Engineer: The target is hemerythrin from Comamonadaceae: MKLAAPLVTWQNSYALGLEEIDEQHKMLFDIMNRIWEGIVRNADATTIGSALEDLERYTVLHFTEEETFMRSIRYPNFDAHVALHRRFVQRVAEEKAKAQSGERISLELLHFLRDWLVNHILVEDKRYVTQFQTEKHHTSLLGRFFARLGKKTA

The starting minibinder is: SREKMLRRLRLTMEAFNEVMAEYREELRTGAGLSEEEKARQAEEAKTLRAFMPVVVAEDNYLQ

Modelled complex:
């Protein structure tokens, strides 16, 4: 079976500059690509169900890490960002439950989840990173120095 | 390579000068910082000033 194009491919524009968070985003993409490949290959329900459980579990872990970071920097739009996270997790949990009951996951759903995640990174996650960098600039000279040096040497 | 080291030195000095200029302006205007934040910035400024001669010394050693 020849490999089809992945559902999502990491691009440099997705990078927030927070290494651990960026790696977590790459892992979410990998999990979504595994679900996509499983559906294209007509993998059995156990294989697809396991990948959905991985998606749910890793999404919760990832969003918990982001929320902890946002709380630690006192991000002003924290509640609105968490509400977006809860809606996504709820949708993933619903799709996992459907798969566990024997329903097939639609390819349209995977496209929707991919689009949601990519837009969330590019708009909402970039917003909290920008806020963090602005606050670091104001409150830590060492932080500002190394951030500025990093931009100049990138 | 030596060229990369010289470029890095120049960029390091630029970052230092820019940050120290911002710091001096914030001191002049008061910036709304707490006394704890001001004390931390003063200590970090000392660290940055002490760091820059070390960078220059390393470059001279590698010549």
């Amino acid at each position: 079976m020849k490999l089809a194009a992945p559902l999502v491919t990491w691009q440099n524009s997705y990078a927030l500059g927070l290494e651990e968070i960026d790696e977590q985003h790459k892992m979410l993409f990998d999990i979504m690509n595994r679900i996509w490949e499983g559906i294209v290959r007509n993998a059995d329900a156990t294989t697809i169900g396991s990948a959905l459980e991985d998606l749910e579990r890793y999404t919760v872990l990832h969003f918990t890490e982001e929320e902890t970071f946002m709380r630690s920097i006192r991000y002003p739009n924290f509640d609105a960002h968490v509400a977006l996270h809860r809606r996504f997790v709820q949708r993933v949990a619903e799709e996992k439950a459907k798969a566990q009951s024997g329903e097939r996951i639609s390819l349209e759903l995977l496209h929707f989840l991919r689009d949601w995640l990519v837009n969330h990174i590019l708009v909402e996650d970039k917003r909290y990173v920008t806020q963090f960098q602005t606050e670091k600039h104001h409150t830590s000279l060492l932080g500002r120095f190394f951030a500025r040096l990093g931009k100049k040497t990138a | 390579s030596r060229e990369k080291m010289l470029r890095r030195l120049r960029l390091t000095m630029e970052a230092f000068n820019e940050v120290m200029a911002e710091y001096r302006e914030e001191l002049r205007t008061g910036a709304g910082l707490s006394e704890e934040e001001k004390a931390r910035q003063a200590e970090e400024a000392k660290t940055l000033r002490a760091f820059m001669p070390v960078v220059v010394a390393e470059d001279n050693y590698l010549q």

Analyst: All structures and binding changes here are predictions from a computational model, not measurements.

Engineer: What does E14T+E18L+F51Q do? Binder Glu14 and Glu18 form salt bridges with target Lys152, Glu18 also with Arg148, and Phe51 rests on target Phe145.

Analyst: It is predicted to bind worse, so the starting design stays the reference. No reliable pose emerges. Losing two acids and an aromatic ring could matter, but their effects are inseparable.

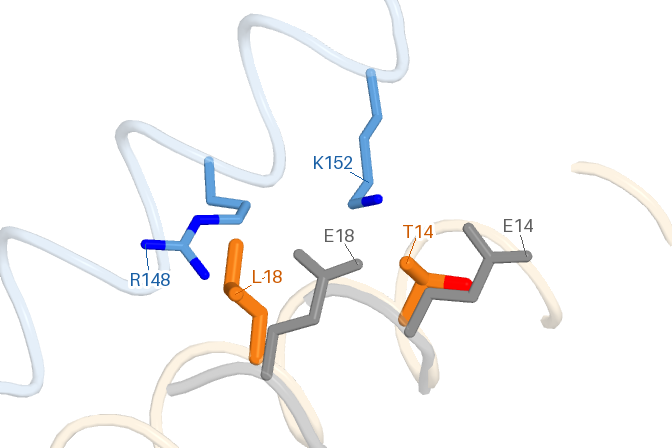
E18L and E14T overlaid on the earlier pose near target Arg148 and Lys152, with old side chains gray, new ones orange and target residues blue. Only one of the repeated predictions is pictured each time, with dashes for its possible hydrogen bonds; a bond that most other predictions lack is treated as absent in the text.

Engineer: And Y23T+E44I+T47Y? Binder Tyr23 touches target Leu141, Thr47 touches Leu142, and Glu44 hydrogen-bonds to Ser140 and both leucines' backbone.

Analyst: This is predicted to weaken binding greatly, and the placement is uncertain. Isoleucine's side chain cannot accept hydrogen bonds, which may contribute.

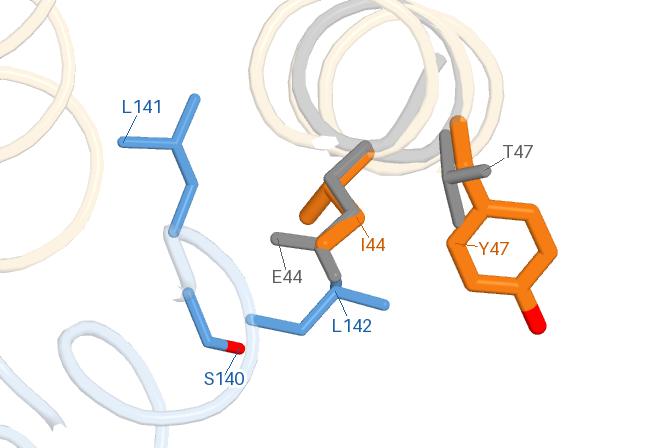
E44I and T47Y overlaid on the earlier pose near target Ser140, Leu141 and Leu142.

Engineer: What about T12K+T47I? These binder threonines touch target Phe145 and Leu142, respectively.

Analyst: The pair is predicted to boost binding greatly and becomes the reference. In a shifted pose, Lys12 bridges to target Glu65 and lies against Glu20, Phe145 and Leu149, while Ile47 contacts Arg71 and Leu142. Lysine's long chain and charged tip plausibly suit this mixed surface, and isoleucine suits a leucine neighbor, though neither is tested alone.

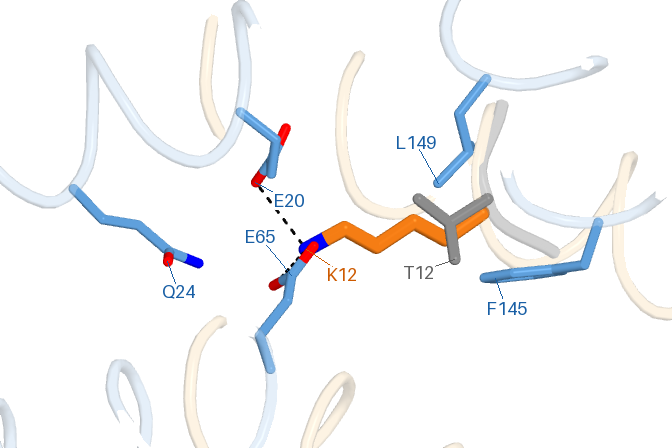
T12K near target Glu20, Glu65, Phe145 and Leu149, with the old binder overlaid on the new pose.

Engineer: How does Q41D+E44D fare? Binder Gln41 grazes target Leu141 and Arg144; Glu44 now pairs with Arg74 and binds the Leu141 and Leu142 backbone.

Analyst: It is predicted to bind much worse. Asp44 keeps those interactions and Asp41 adds a backbone hydrogen bond, although binder Lys12 leaves target Phe145. The contacts don't readily explain so large a drop.

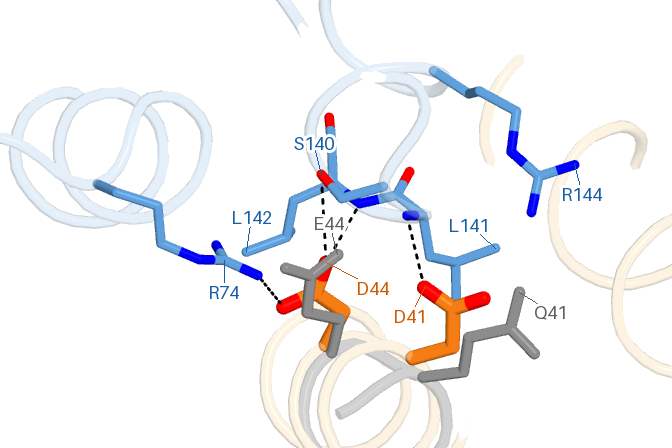
E44D and Q41D near target Arg74, Ser140, Leu141, Leu142 and Arg144.

Engineer: Take K12R+E22W+E44V. Binder Lys12 pairs with target Glu65, Glu22 with Arg144 and Arg148, and Glu44 with Arg74.

Analyst: These are predicted to be strongly deleterious, with no dependable pose. Removing two acids that face arginines is a plausible cause, so Arg12 itself can't be judged.

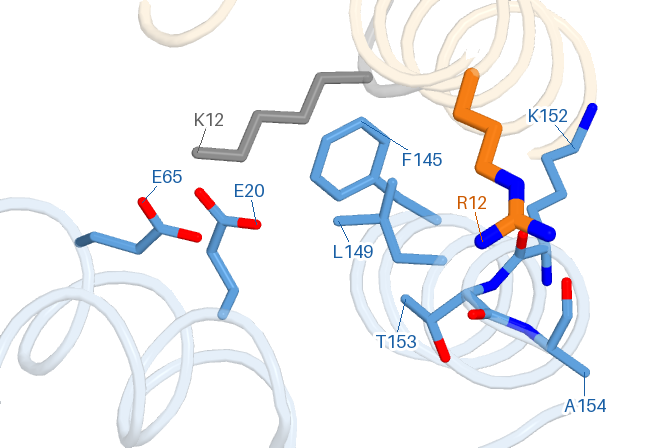
K12R overlaid on the earlier pose near target Glu20, Glu65, Phe145 and Leu149.

Engineer: And K12T+Y23H? Binder Lys12 spans target Glu20, Glu65, Phe145 and Leu149, while Tyr23 sits on Leu141.

Analyst: Binding is predicted to diminish sharply. His23 still meets target Leu141, but Thr12 retains only Phe145, and binder Glu44 loses target Arg74. I suspect the loss of lysine's reach and charge.

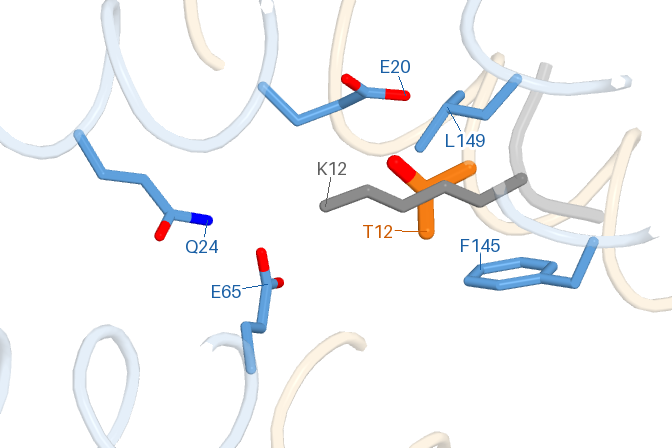
K12T near target Glu20, Glu65, Phe145 and Leu149.

Engineer: What of M5L+L48F+F51L? Binder Met5 touches target Met27, Leu48 touches Leu142 and Phe145, and Phe51 covers Thr64, Glu65, Thr68 and Phe145.

Analyst: The variant is predicted to be neutral, leaving the reference unchanged. Leu5 adds target Glu23 and Phe48 adds Leu141, while Leu51 loses both threonines. Gains and losses among these hydrophobic side chains may cancel.

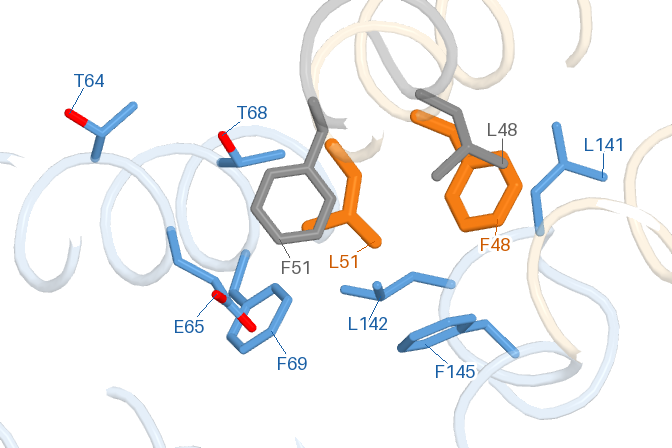
F51L and L48F near target Thr64, Glu65, Thr68, Leu141, Leu142 and Phe145.

Engineer: Consider R8L+K12T+I47T. Binder Arg8 pairs with target Glu20, Lys12 with Glu65, and Ile47 lies against Arg71 and Leu142.

Analyst: That is predicted to weaken binding substantially. The pose moves: Leu8 only brushes target Thr153, Thr12 keeps just Phe145, and Thr47 just Leu142. Stripping positive charge from opposite the target's glutamates probably contributes.

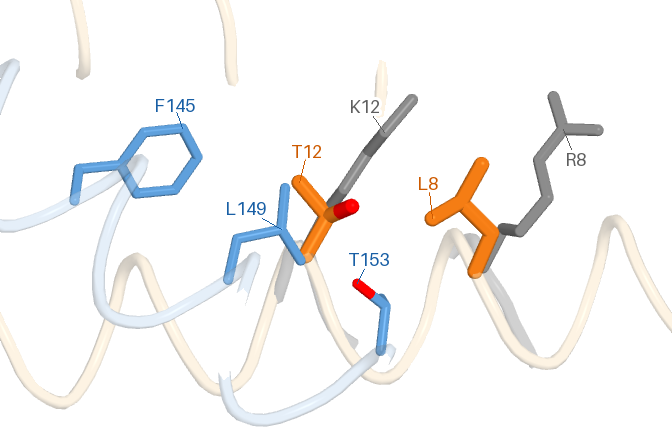
K12T and R8L near target Phe145, Leu149 and Thr153, with the old binder overlaid on the new pose.

Engineer: How about K4E+L62Q? Binder Lys4 forms a salt bridge with target Glu23, and Leu62 skims Met27.

Analyst: Much worse binding is predicted. Neither new residue holds a stable contact, and binder Arg8 and Lys12 stop packing against target Glu20. An acid at position 4 may be repelled by this acidic patch.

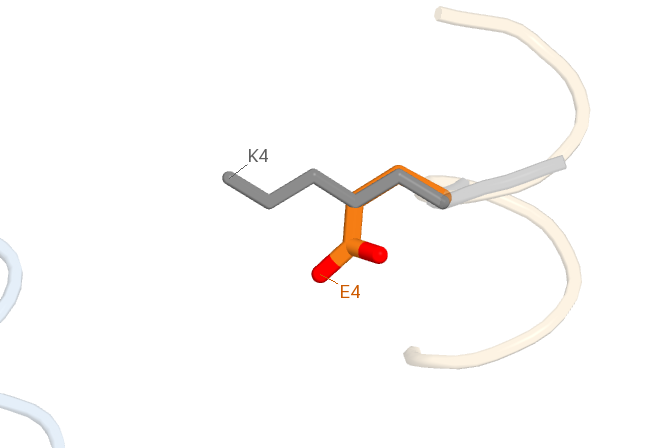
K4E, with the old binder overlaid on the new pose and no target residue close enough to draw.

Engineer: What happens with K4Y+E36A+E44D? Binder Lys4 pairs with target Glu23, Glu36 has no lasting contact, and Glu44 engages Arg74 and the Leu141 and Leu142 backbone.

Analyst: This is predicted to strengthen binding and becomes the reference. Tyr4 hydrogen-bonds to target Glu19 and packs against Glu23 and Ala154. Ala36 stays clear of the target, and Asp44 preserves the glutamate's interactions. The ring's broader contact may help, but nothing isolates it.

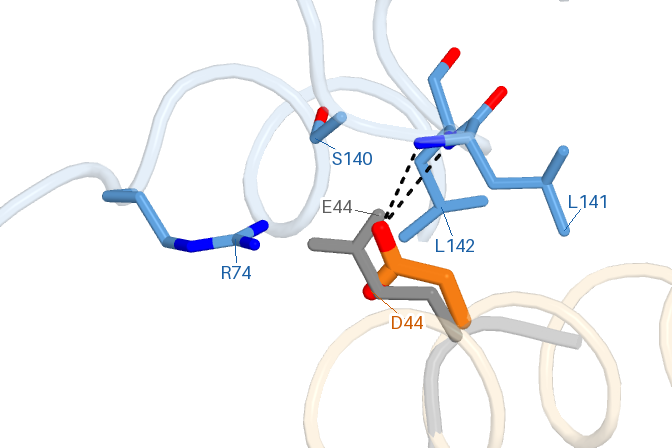
E44D near target Arg74, Ser140, Leu141 and Leu142.

Engineer: And S1Y+L62M? Binder Ser1, at the chain's tip, barely reaches target Glu23, and Leu62 barely reaches Met27.

Analyst: The pair is predicted to diminish binding. Tyr1 settles on target Met27, Met62 finds no steady partner, and binder Tyr4 loses target Glu19 and Ala154. The new contact may come at its neighbor's expense.

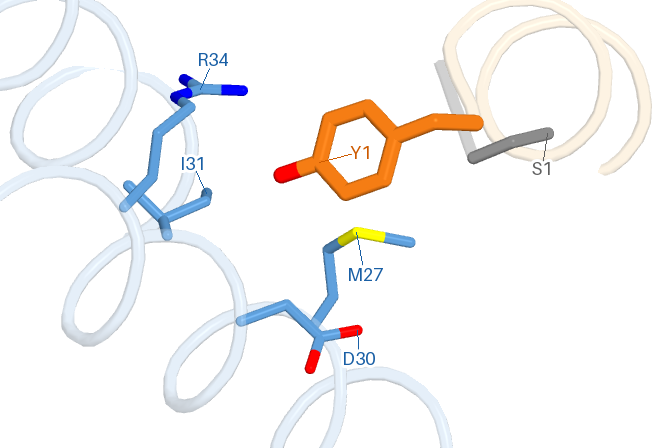
S1Y near target Met27, Asp30, Ile31 and Arg34, with the old binder overlaid on the new pose.

Engineer: What about E26G+F51L+Y61Q? Binder Glu26 pairs with target Arg144, Phe51 covers Thr64, Glu65, Thr68 and Phe145, and Tyr61 lies along Asp54, Arg57 and Tyr58.

Analyst: It is predicted to bind far worse. Gly26 loses the salt bridge, Leu51 loses the threonines, and Gln61 keeps only target Arg57. Leu51 also appeared in a neutral variant, so lost tyrosine packing or a helix-loosening glycine may matter more.

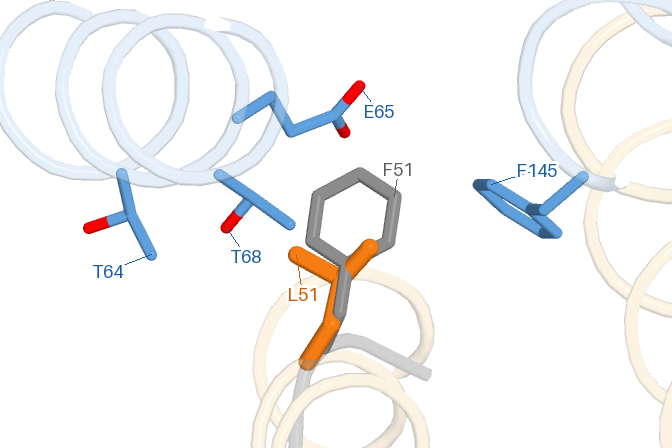
F51L near target Thr64, Glu65, Thr68 and Phe145.

Engineer: Take E22K+R40N+F51A. Binder Glu22 bridges target Arg144 and Arg148, Arg40 sits against the like-charged Arg74, and Phe51 spans Thr64, Glu65, Thr68 and Phe145.

Analyst: These are predicted to be highly deleterious, and the binder docks differently. Asn40 hydrogen-bonds to target Arg74, but Lys22 only grazes Phe145 and Ala51 scarcely meets the threonines. Reversing a charge beside arginines and removing the ring are both plausible causes.

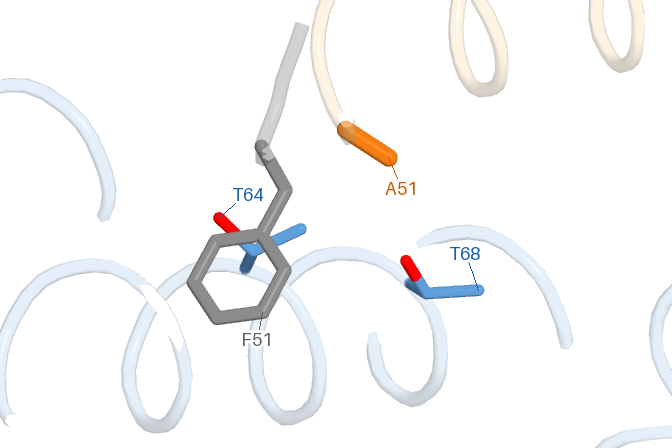
F51A near target Thr64 and Thr68, with the old binder overlaid on the new pose.

Engineer: How does F16N+R40Q compare? Binder Phe16 only brushes target Phe145, and Arg40 abuts Arg74.

Analyst: It is predicted to weaken binding markedly. Asn16 contacts target Phe145, and Gln40 touches Arg74 without the repulsion, so these contacts don't explain the result. Phe16 might support the binder's own fold.

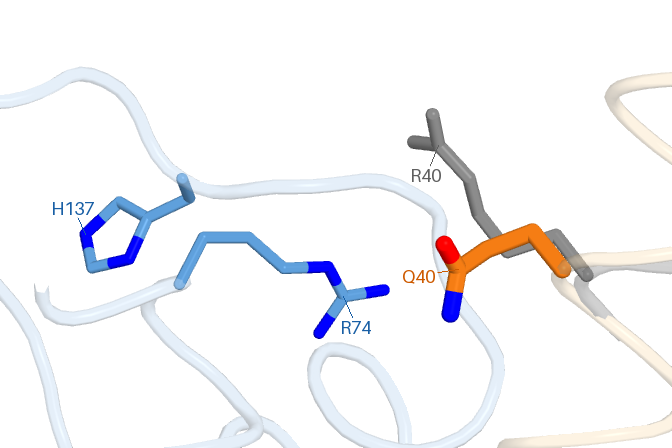
R40Q near target Arg74 and His137.

Engineer: And Y4K+Y23H+Q41D? Binder Tyr4 contacts target Glu19, Glu23 and Ala154, Tyr23 rests on Leu141, and Gln41 skims Leu141 and Arg144.

Analyst: The combination is predicted to be beneficial and becomes the reference. Lys4 pairs with target Glu23 again and touches Met27, His23 keeps Leu141, and Asp41 binds Arg144 and the Leu141 backbone. Better charge pairing may explain it. However, His23 and Asp41 each appeared in much poorer variants, Asp41 even alongside Asp44, so context seems to matter.

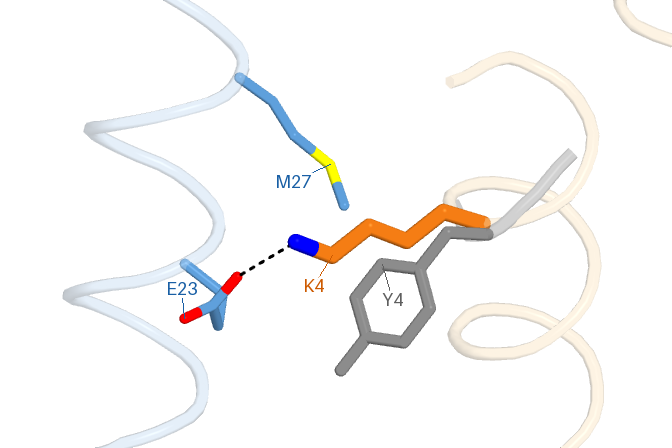
Y4K near target Glu23 and Met27, with the old binder overlaid on the new pose.

Engineer: What does L11R+H23Y do? Binder Leu11 packs against target Lys152, and His23 against Leu141.

Analyst: It is predicted to bind much worse. Tyr23 keeps target Leu141, while Arg11 pairs with Glu19, which binder Arg8 loses. The arginines may compete, and Lys152 may prefer an uncharged neighbor.

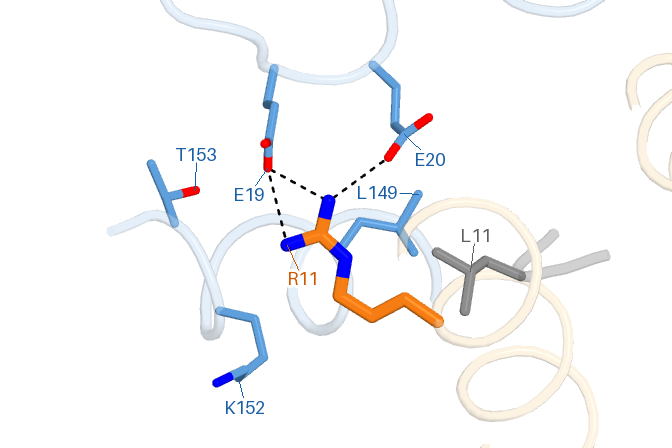
L11R near target Glu19, Glu20, Leu149, Lys152 and Thr153.

Engineer: What about R40E+V54R+Y61A? Binder Arg40 touches target Ser140, Val54 touches Leu61 and Thr64, and Tyr61 lies on Glu53, Asp54 and Arg57, hydrogen-bonding to Asp54.

Analyst: This is predicted to diminish binding greatly. Glu40 gains a salt bridge with target Arg74, but Arg54 and Ala61 make only glancing contacts. Lost packing probably outweighs the new charge pair.

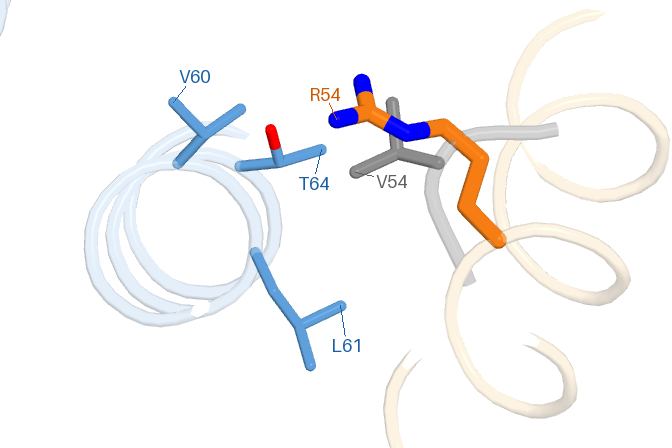
V54R near target Val60, Leu61 and Thr64.

Engineer: Which design is best overall?

Analyst: The reference carrying T12K+Y23H+E36A+Q41D+E44D+T47I, which is predicted to bind far better than the start: SREKMLRRLRLKMEAFNEVMAEHREELRTGAGLSEAEKARDAEDAKILRAFMPVVVAEDNYLQ

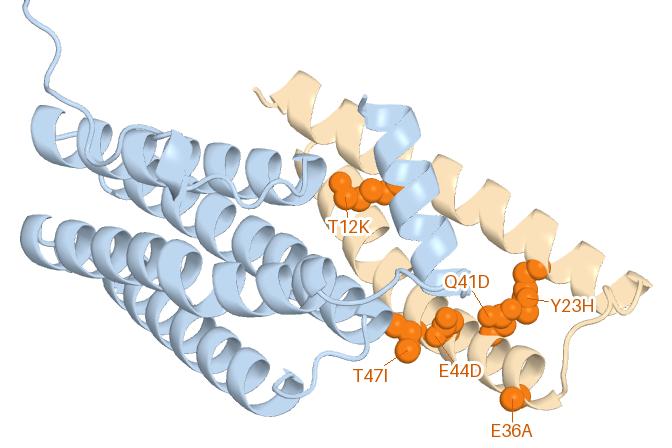
The final complex, with the target pale blue, the binder pale orange and side chains that differ from the start as orange spheres.

Engineer: So what does this target want from a binder?

Analyst: The predictions favor matched charges around a hydrophobic center, though every variant combines substitutions, so single-position preferences are inferences. On the binder's first helix, Arg8 and Lys12 meet target Glu19, Glu20 and Glu65, and position 4 takes lysine or tyrosine beside Glu23. Further along, binder Glu14, Glu18, Glu22 and Glu26 face target Arg144, Arg148 and Lys152.

On the second helix, an acid at binder position 44 holds target Arg74 and the Leu141 and Leu142 backbone, supported in the best design by Asp41. Binder Ala15, Val19, Ile47, Leu48 and Phe51 cover the target's hydrophobic Leu141, Leu142 and Phe145. Binder Val54 packs against target Leu61, and binder Tyr61 against Asp54 and Arg57.

The predictions discourage reversing the charge at binder positions 4 or 22, shortening Lys12, putting a hydrophobic residue at 44 or arginine at 11, and replacing Phe16, Phe51 or Tyr61 with small or polar residues. A new salt bridge is not enough when packing is lost elsewhere.